Researcher: The target is a thioesterase domain-containing protein: MTAENIPPGFERHFRTSPMTDPWEPVYSKTTPQAVIIGLRLAKPHTNSRGIVHGGLITTLADNAMGLSCAAQMSEPQRLVTVNLGIDFLGSANIGQWLAVETSFVKLGGSICFAQCLVTADGTPCARANGTFKVLRPKTDSAAPVTSH

The starting minibinder is: DDDEDEVDLTMVKSTVEAPDGTVKEVALAGDVTKADAPATLKKTVTVGGKTVTLSAKVDMASSIDDVTLALSDDDDDVKVKDPDLTAAIVDNGN

Predicted starting complex, target first:
């Protein structure tokens, strides 16, 4: 079993960030409705007992839900997380494939909601929900323009 | 603060129709910014038993309407509808 056993449809994730750099390689599978994040679990992803750290799962759930809300939008928007909840249902271990799949999105005018299921080799290990505020650009002709 | 130049998701959506009438919605994603445009997103999909490679040239210099989506393989029997582009900043800074 090699780290190269990547499920079909996953490619190297197109976005990186300093917080998740130590967790690379990170993968994603993109559909018109969602960005599913996945990775092959290894030692850098674990807590002191050798199981996957809950903070990693929480961070990836936040990212996946936010990107999945954005994926369903029809125009450019800025989203910011305003609520994030997660229930840990079981452990995830080195060697397993962690998949973070957003299963529900509701786009409101200024608030978006999402839910995701986190699986390790297909077995649920967490579920999460998120609330995201849509920030619209401001136009202010009487004040310094903040967009340039 | 130039948030317009720093997008976290650029997504090109379209519909691909195979000769047998099978229709598949497709999406190509990346983090293309105005500063990095033009850029090319590619994806290989299977629709109706045919495997085709889609190539989306994204140029966001003045408008999100500046998208060209083309098949890399010359498959006259596969149809690709005019693409939709969206771009977003996903700020996870709670």
């Amino acid at each position: 079993m090699t780290a190269e056993n990547i499920p079909p449809g996953f490619e190297r994730h197109f976005r990186t960030s300093p917080m998740t750099d130590p967790w690379e390689p990170v993968y994603s599978k993109t559909t018109p409705q969602a960005v599913i994040i996945g990775l092959r679990l290894a030692k850098p992803h674990t807590n002191s007992r050798g199981i996957v750290h809950g903070g990693l799962i929480t961070t990836l759930a936040d990212n996946a839900m936010g990107l999945s809300c954005a994926a369903q939008m029809s125009e450019p928007q800025r989203l910011v997380t305003v609520n994030l909840g997660i229930d840990f249902l079981g452990s995830a271990n080195i060697g397993q494939w962690l998949a973070v799949e957003t299963s529900f999105v509701k786009l409101g005018g200024s608030i978006c909601f999402a839910q995701c299921l986190v699986t390790a080799d297909g077995t649920p290990c967490a579920r999460a929900n998120g609330t995201f505020k849509v920030l619209r650009p401001k136009t202010d002709s009487a004040a310094p323009v903040t967009s340039h | 603060d130039d948030d317009e130049d720093e997008v976290d998701l650029t997504m090109v959506k379209s519909t691909v129709e195979a000769p047998d009438g099978t229709v598949k919605e497709v999406a190509l994603a990346g983090d293309v910014t105005k500063a990095d445009a033009p850029a090319t997103l590619k994806k290989t999909v299977t629709v109706g038993g045919k495997t085709v490679t889609l190539s989306a040239k994204v140029d966001m210099a003045s408008s999100i309407d500046d998208v060209t989506l083309a098949l890399s393989d010359d498959d006259d029997d596969v149809k690709v509808k005019d693409p939709d582009l969206t771009a977003a900043i996903v700020d996870n800074g709670n």

Modeller: All structures and binding outcomes here are computed, not measured.

Researcher: Is the variant taking the binder's lysine 13 to tryptophan predicted to be the better binder?

Modeller: No, it is predicted to be far worse. On the first strand, Lys13 rests against target Pro32 and hydrogen-bonds to the backbones of Pro32 and Ala71. With tryptophan, the binder cannot be placed reliably, perhaps because a bulky ring cannot replace that slender, flexible donor. The starting design remains the parent sequence, the best so far and the base for further substitutions.

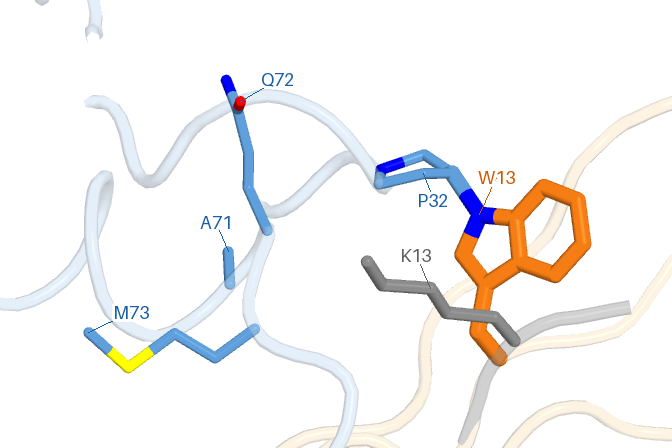
Lysine 13 to tryptophan, with the old side chain gray, the new one orange, and target Pro32, Ala71, Gln72 and Met73 blue. Only one of the repeated predictions is pictured each time, with dashes for its possible hydrogen bonds; the description keeps to bonds found in a majority of the models.

Researcher: Does leucine 9 to phenylalanine, with aspartate 84 to serine, undermine what the parent sequence does well?

Modeller: No, predicted binding improves, and both substitutions are kept. On the first strand, Phe9 retains leucine's contacts with target Phe14, Ala70 and Ala71 and adds Val35 and Leu67. The larger ring plausibly fills this hydrophobic patch better. Binder position 84, on the seventh strand, makes no lasting contact either way, though its contribution cannot be separated.

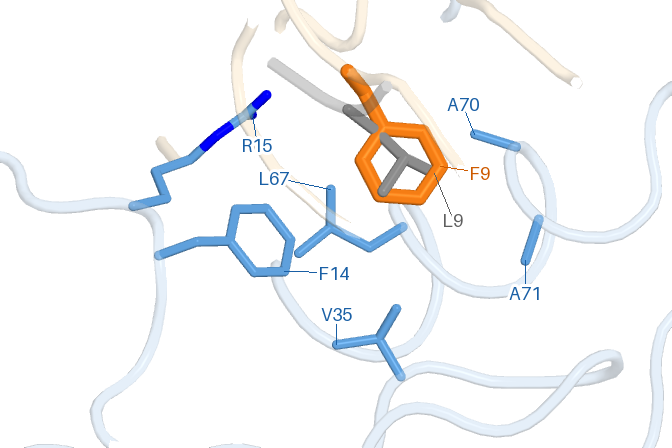
Leucine 9 to phenylalanine, among target Phe14, Val35, Leu67, Ala70 and Ala71.

Researcher: Is glycine 30 to valine a gain or a loss for binding?

Modeller: A predicted loss, so glycine stays. Either residue on this second strand only grazes target Phe14. Binder Glu25 gains contacts, but Phe9 loses target Val35 and Ala71, and Lys13 loses its bond to the target's Pro32 backbone. The branched side chain may nudge the sheet out of position.

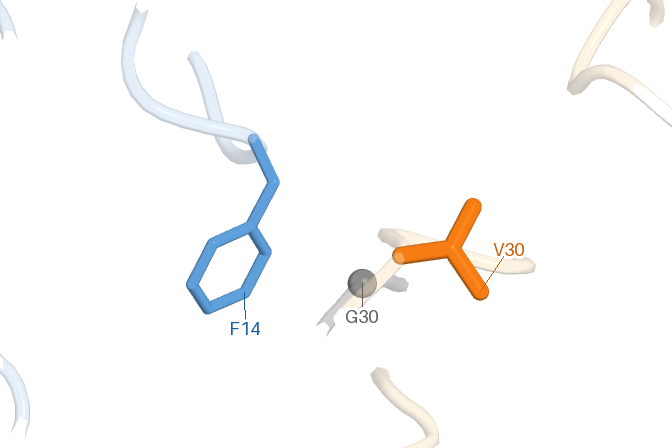
Glycine 30 to valine, beside target Phe14.

Researcher: Does aspartate 73 to tyrosine compromise recognition of the target?

Modeller: No, modelled recognition improves, and Tyr73 joins the parent sequence. Neither residue at this fifth-strand position touches the target consistently, and binder Ala27 loses contact with target Thr30. The contacts do not explain the gain.

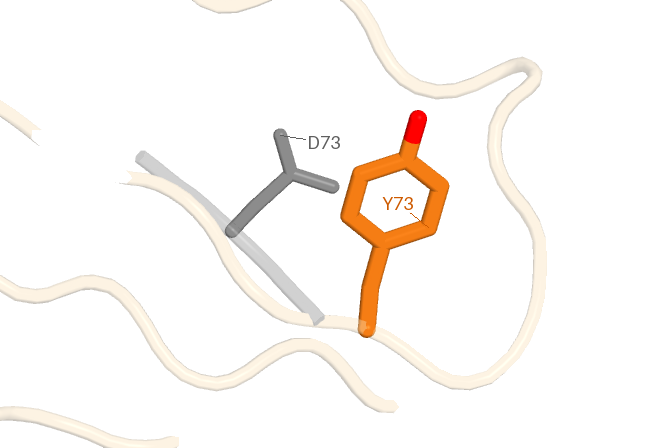
Aspartate 73 to tyrosine, with the old binder laid onto the new pose and no target residue close enough to draw.

Researcher: True or false: with leucine 69 to alanine and alanine 70 to glutamate, the variant no longer binds as well as the parent sequence.

Modeller: False; it is expected to bind better, and both carry forward. On the fifth strand, Leu69 only brushes target His148, whereas Ala69 forms backbone-to-backbone hydrogen bonds with target Pro144 and Thr146. Binder Glu70, unlike the alanine it replaces, lies against His148 and hydrogen-bonds to it, and binder Tyr73 meets that histidine too. Together the substitutions seem to recruit the target's tail, although binder Asp8 loses its salt bridge to target Arg15.

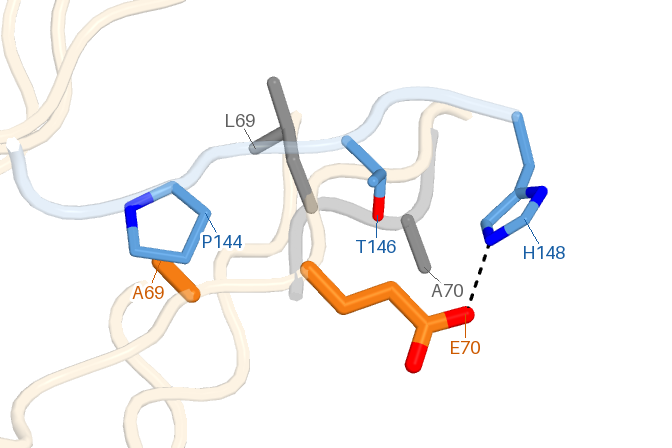
Leucine 69 to alanine and alanine 70 to glutamate, near target Pro144, Thr146 and His148, with the old binder laid onto the new pose.

Researcher: I'm worried glutamate 6 to phenylalanine, with phenylalanine 9 to tyrosine, might wreck binding. Should I be?

Modeller: Yes, binding is predicted to worsen greatly, so neither is kept. The binder's loop residue Glu6 forms a salt bridge with target Arg78, while Phe6 finds no stable partner. Tyr9 keeps phenylalanine's contacts but brings a hydroxyl into hydrophobic surroundings. Either change could be responsible.

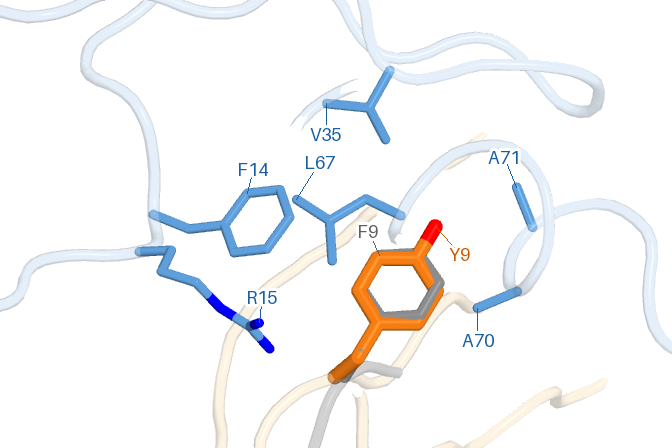
Phenylalanine 9 to tyrosine, among target Phe14, Val35, Leu67, Ala70 and Ala71.

Researcher: Is the variant with asparagine 92 to alanine and glycine 93 to isoleucine predicted to be the better binder?

Modeller: No, it is predicted to be comparable, and the parent sequence stands. In the binder's closing loop, Ala92 has only a glancing contact with target Asp62, where asparagine sits snugly. Ile93 keeps glycine's backbone bond to Asp62 and adds packing against it, Thr81 and Leu84. The loss and gain may cancel.

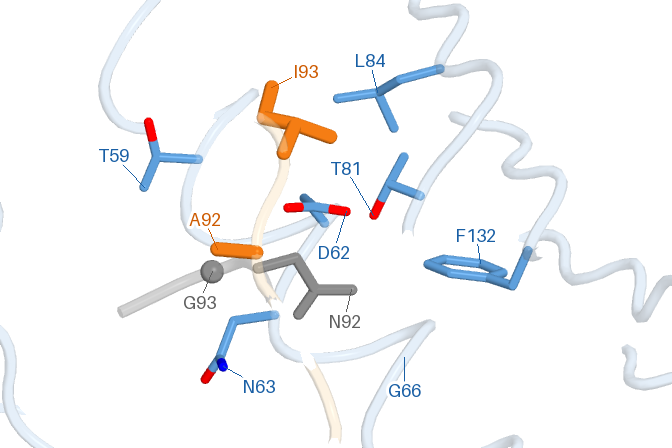
Asparagine 92 to alanine and glycine 93 to isoleucine, near target Asp62, Thr81 and Leu84.

Researcher: Does aspartate 8 to tyrosine, with glycine 93 to aspartate, undermine the parent sequence?

Modeller: No, the pair is predicted to build on it, and both are adopted. Binder position 8, on the first strand, has no persistent contact before or after. In the loop, Asp93 trades glycine's backbone bond to target Asp62 for contact with target Arg15. A negative charge near arginine may help, but neither substitution can be credited alone.

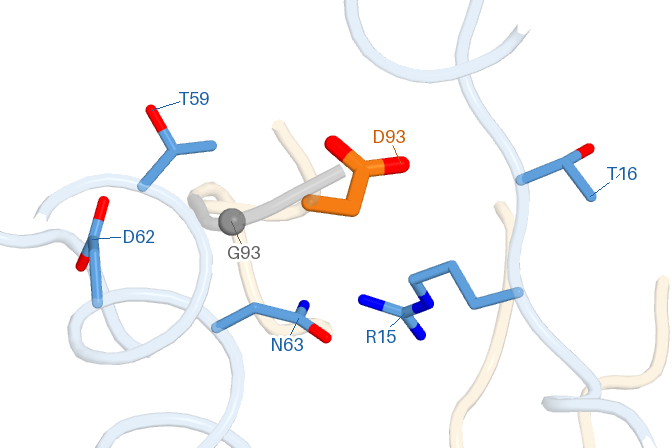
Glycine 93 to aspartate, near target Arg15, Asp62 and Asn63.

Researcher: In your view, is phenylalanine 9 to isoleucine, with isoleucine 89 to glutamate, a gain or a loss?

Modeller: A large predicted loss, and both are dropped. In the parent sequence, Phe9 occupies the hydrophobic patch, while Ile89 on the seventh strand pairs its backbone with target Gln77 and Leu79 and leans on Arg78. The variant has no dependable bound arrangement, so losing the ring and charging the pairing strand are only possible explanations.

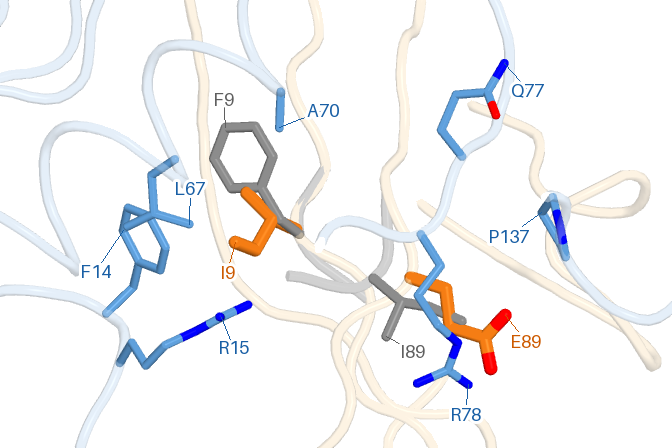
Phenylalanine 9 to isoleucine and isoleucine 89 to glutamate, laid onto the earlier design's pose near target Phe14, Leu67, Gln77 and Arg78.

Researcher: Does lysine 13 to valine, with alanine 29 to valine, compromise recognition?

Modeller: Yes, computed recognition suffers, so the parent sequence stays. Binder Val13 still touches target Pro32 but has no amino group to bond to the target backbone. On the second strand, Val29 keeps alanine's contacts with target Phe14 and Thr30, while binder Phe9 loses target Val35. The missing hydrogen bonds are a likely cost, though added bulk at 29 could contribute.

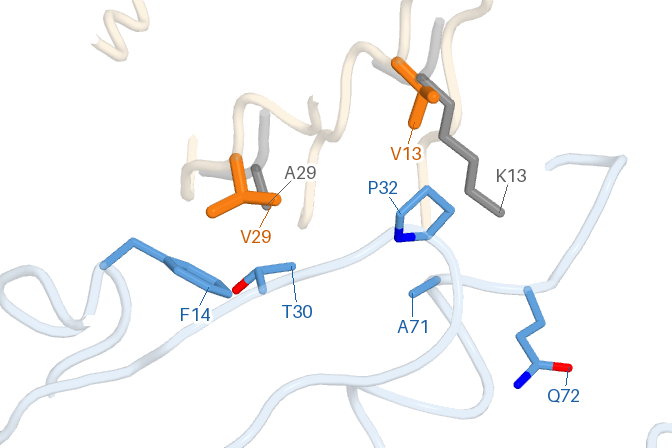
Lysine 13 to valine and alanine 29 to valine, near target Phe14, Thr30, Pro32 and Ala71.

Researcher: True or false: with aspartate 65 to threonine, the binder no longer binds as well.

Modeller: False; it is predicted to bind about as well, and the substitution is not retained. Binder Asp65 sits in a loop, skimming target Pro76 and Thr139, and threonine skims only Pro76. So marginal a contact may make little use of the charge.

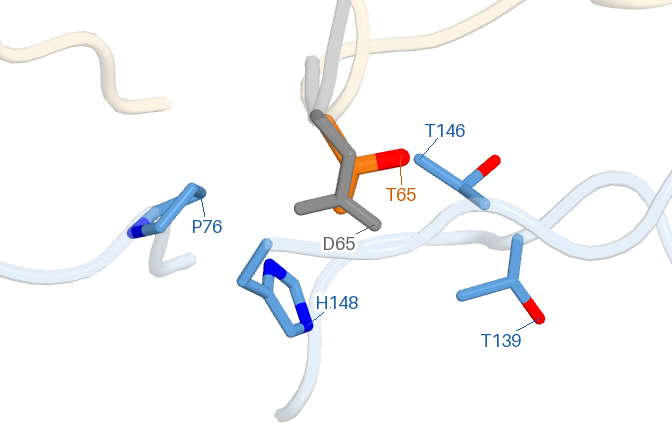
Aspartate 65 to threonine, near target Pro76 and Thr139.

Researcher: Should I worry that phenylalanine 9 to tyrosine, with lysine 43 to leucine, might wreck binding?

Modeller: Yes, predicted binding is far worse, and neither carries forward. On the third strand, Lys43 donates a hydrogen bond to the backbone of target Thr30; leucine cannot, and merely grazes target Glu11. Binder Tyr9 loses target Ala71, and binder Asn92 loses a bond to target Asp62. The damage could come from either substitution or both.

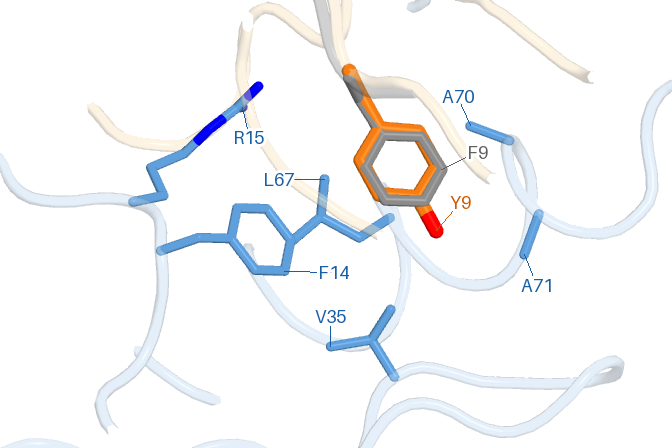
Phenylalanine 9 to tyrosine, with target Phe14, Leu67, Ala70 and Ala71.

Researcher: Is the asparagine 94 to leucine variant predicted to bind better?

Modeller: No, the prediction is about the same, so asparagine stays. The binder's terminal residue exchanges a hydrogen bond to target Asp62 for packing against it, suggesting that this bond is dispensable.

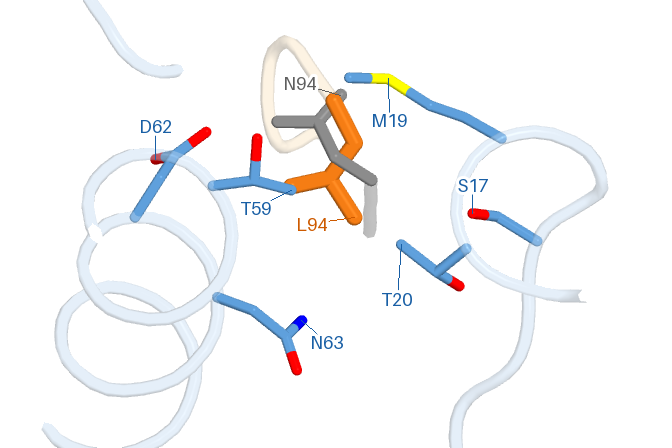
Asparagine 94 to leucine, near target Thr59, Asp62 and Asn63.

Researcher: Does aspartate 93 to proline undermine what the parent sequence does well?

Modeller: No, it is predicted to keep pace, though it is not adopted. This loop position shifts from target Arg15 to Thr81, and binder Asp91 gains a backbone bond with Thr81. Either that compensates, or the charge at 93 matters little.

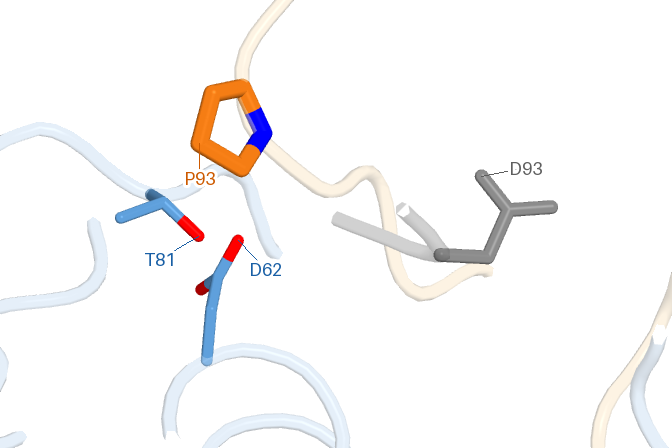
Aspartate 93 to proline, near target Asp62 and Thr81, with the old binder laid onto the new pose.

Researcher: Would you call aspartate 1 to isoleucine, with phenylalanine 9 to tyrosine, a gain or a loss?

Modeller: A loss, by prediction, so both are set aside. The binder's first residue has no regular target partner in either form. Tyr9 hydrogen-bonds to the backbone of target Leu67 but gives up Val35 and Ala71, and binder Asn92 again loses a bond to target Asp62. Tyr9 now features in three poorer variants, suggesting that its hydroxyl suits this patch badly, although it never appears alone.

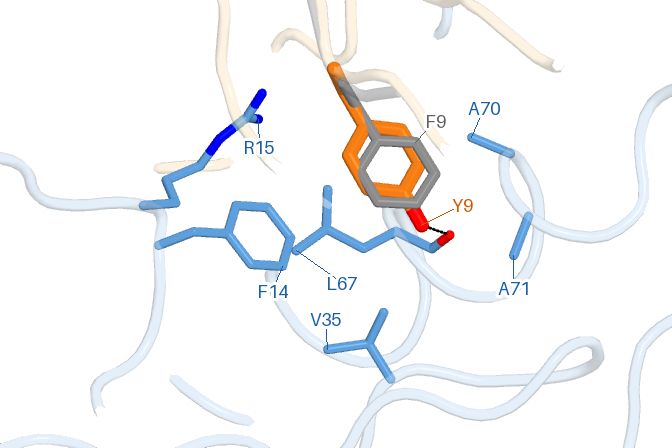
Phenylalanine 9 to tyrosine, beside target Phe14, Val35, Leu67 and Ala71.

Researcher: Does aspartate 31 to tryptophan compromise recognition of the target?

Modeller: Yes, recognition is predicted to weaken, and aspartate stays. Both residues lie against target Phe14 and Arg15 from the second strand, but only aspartate forms a salt bridge with Arg15. A neutral ring apparently cannot replace that pairing, even with a new hydrogen bond from binder Asn92 to the arginine.

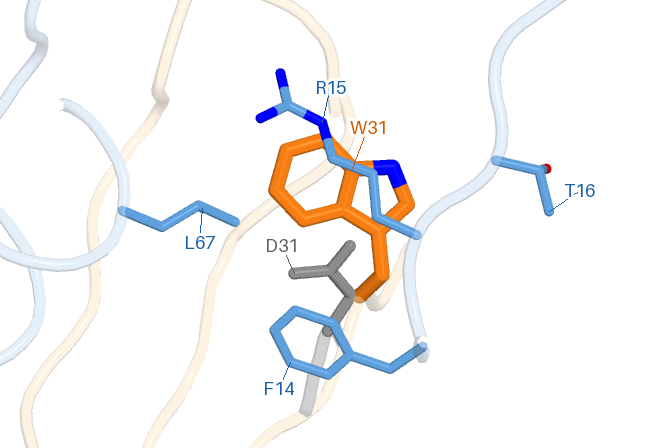
Aspartate 31 to tryptophan, beside target Phe14 and Arg15.

Researcher: True or false: with valine 90 to isoleucine and aspartate 93 to glycine, the variant binds less well than the parent sequence.

Modeller: False; modelled binding is similar, and the parent sequence is unchanged. On the seventh strand, Ile90 keeps target Leu67, trades Gly66 for Leu79 and loses a backbone bond to Arg15. Gly93 leaves target Arg15 and bonds through its backbone to Asn63, while binder Asn92 moves from target Asp62 to Val80 and Thr81. This end of the binder seems able to settle in several ways.

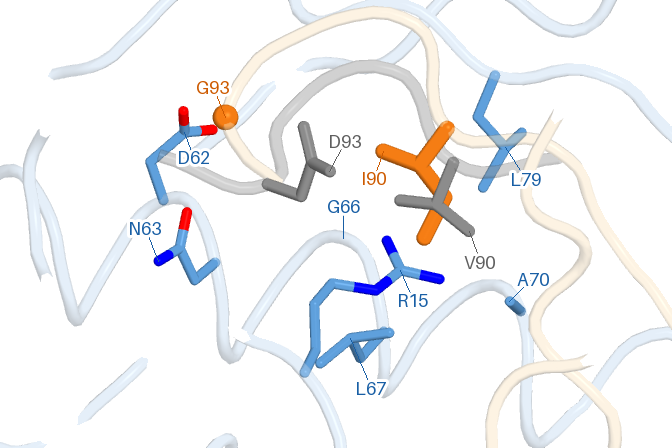
Valine 90 to isoleucine and aspartate 93 to glycine, near target Arg15, Asn63, Leu67 and Leu79.

Researcher: I'm worried about phenylalanine 9 to leucine with isoleucine 64 to aspartate. Should I be?

Modeller: Yes, binding is expected to fall sharply, and neither is kept. Binder Leu9 reaches neither target Val35 nor Ala71. The loop residue Ile64 nestles against target Pro76 and Pro137, whose nonpolar rings offer a carboxylate little, and Asp64 loses both. Two hydrophobic contacts erode at once, so their shares are unknown.

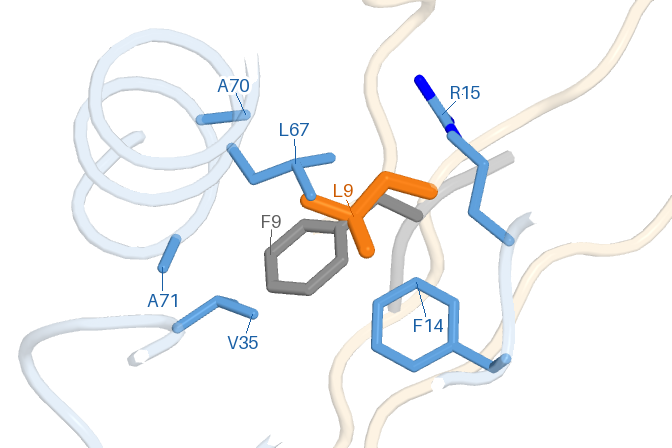
Phenylalanine 9 to leucine, among target Phe14, Val35, Leu67, Ala70 and Ala71.

Researcher: Which variant ranks best overall?

Modeller: The one combining Tyr8, Phe9, Ala69, Glu70, Tyr73, Ser84 and Asp93. It is predicted to bind far better than the starting design, with a confidently modelled interface, although the contacts with the target's tail do not appear in its final structure.

Its sequence is: DDDEDEVYFTMVKSTVEAPDGTVKEVALAGDVTKADAPATLKKTVTVGGKTVTLSAKVDMASSIDDVTAELSYDDDDVKVKDPSLTAAIVDNDN

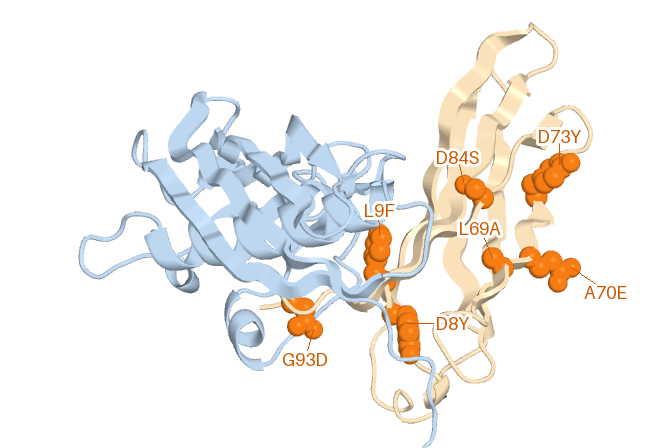
The whole final complex, with the target pale blue, the binder pale orange and side chains that differ from the start as orange spheres.

Researcher: What does this target want from a binder?

Modeller: The predictions favor hydrophobic anchors surrounded by well-placed polar groups. Phenylalanine at binder position 9 covers target Phe14, Val35, Leu67, Ala70 and Ala71, and a nonpolar side chain at 64 meets target Pro76 and Pro137. Binder Ile89 and Asp91 pair through their backbones with the target strand at Gln77 and Leu79, with valine or isoleucine at 90 against target Leu67. Lysines at 13 and 43 donate hydrogen bonds to the target backbone. Acidic side chains meet the target's arginines: Asp31 with Arg15, and Glu6 and Asp91 with Arg78.

The predictions argue against tryptophan at binder positions 13 or 31 and valine at 30. Less directly, since these come in paired substitutions, they disfavor a hydroxyl or smaller side chain at 9, acids at 64 or 89, and nonpolar replacements at 6, 13 or 43. Positions 65 and 92 to 94 appear to leave the most room for variation.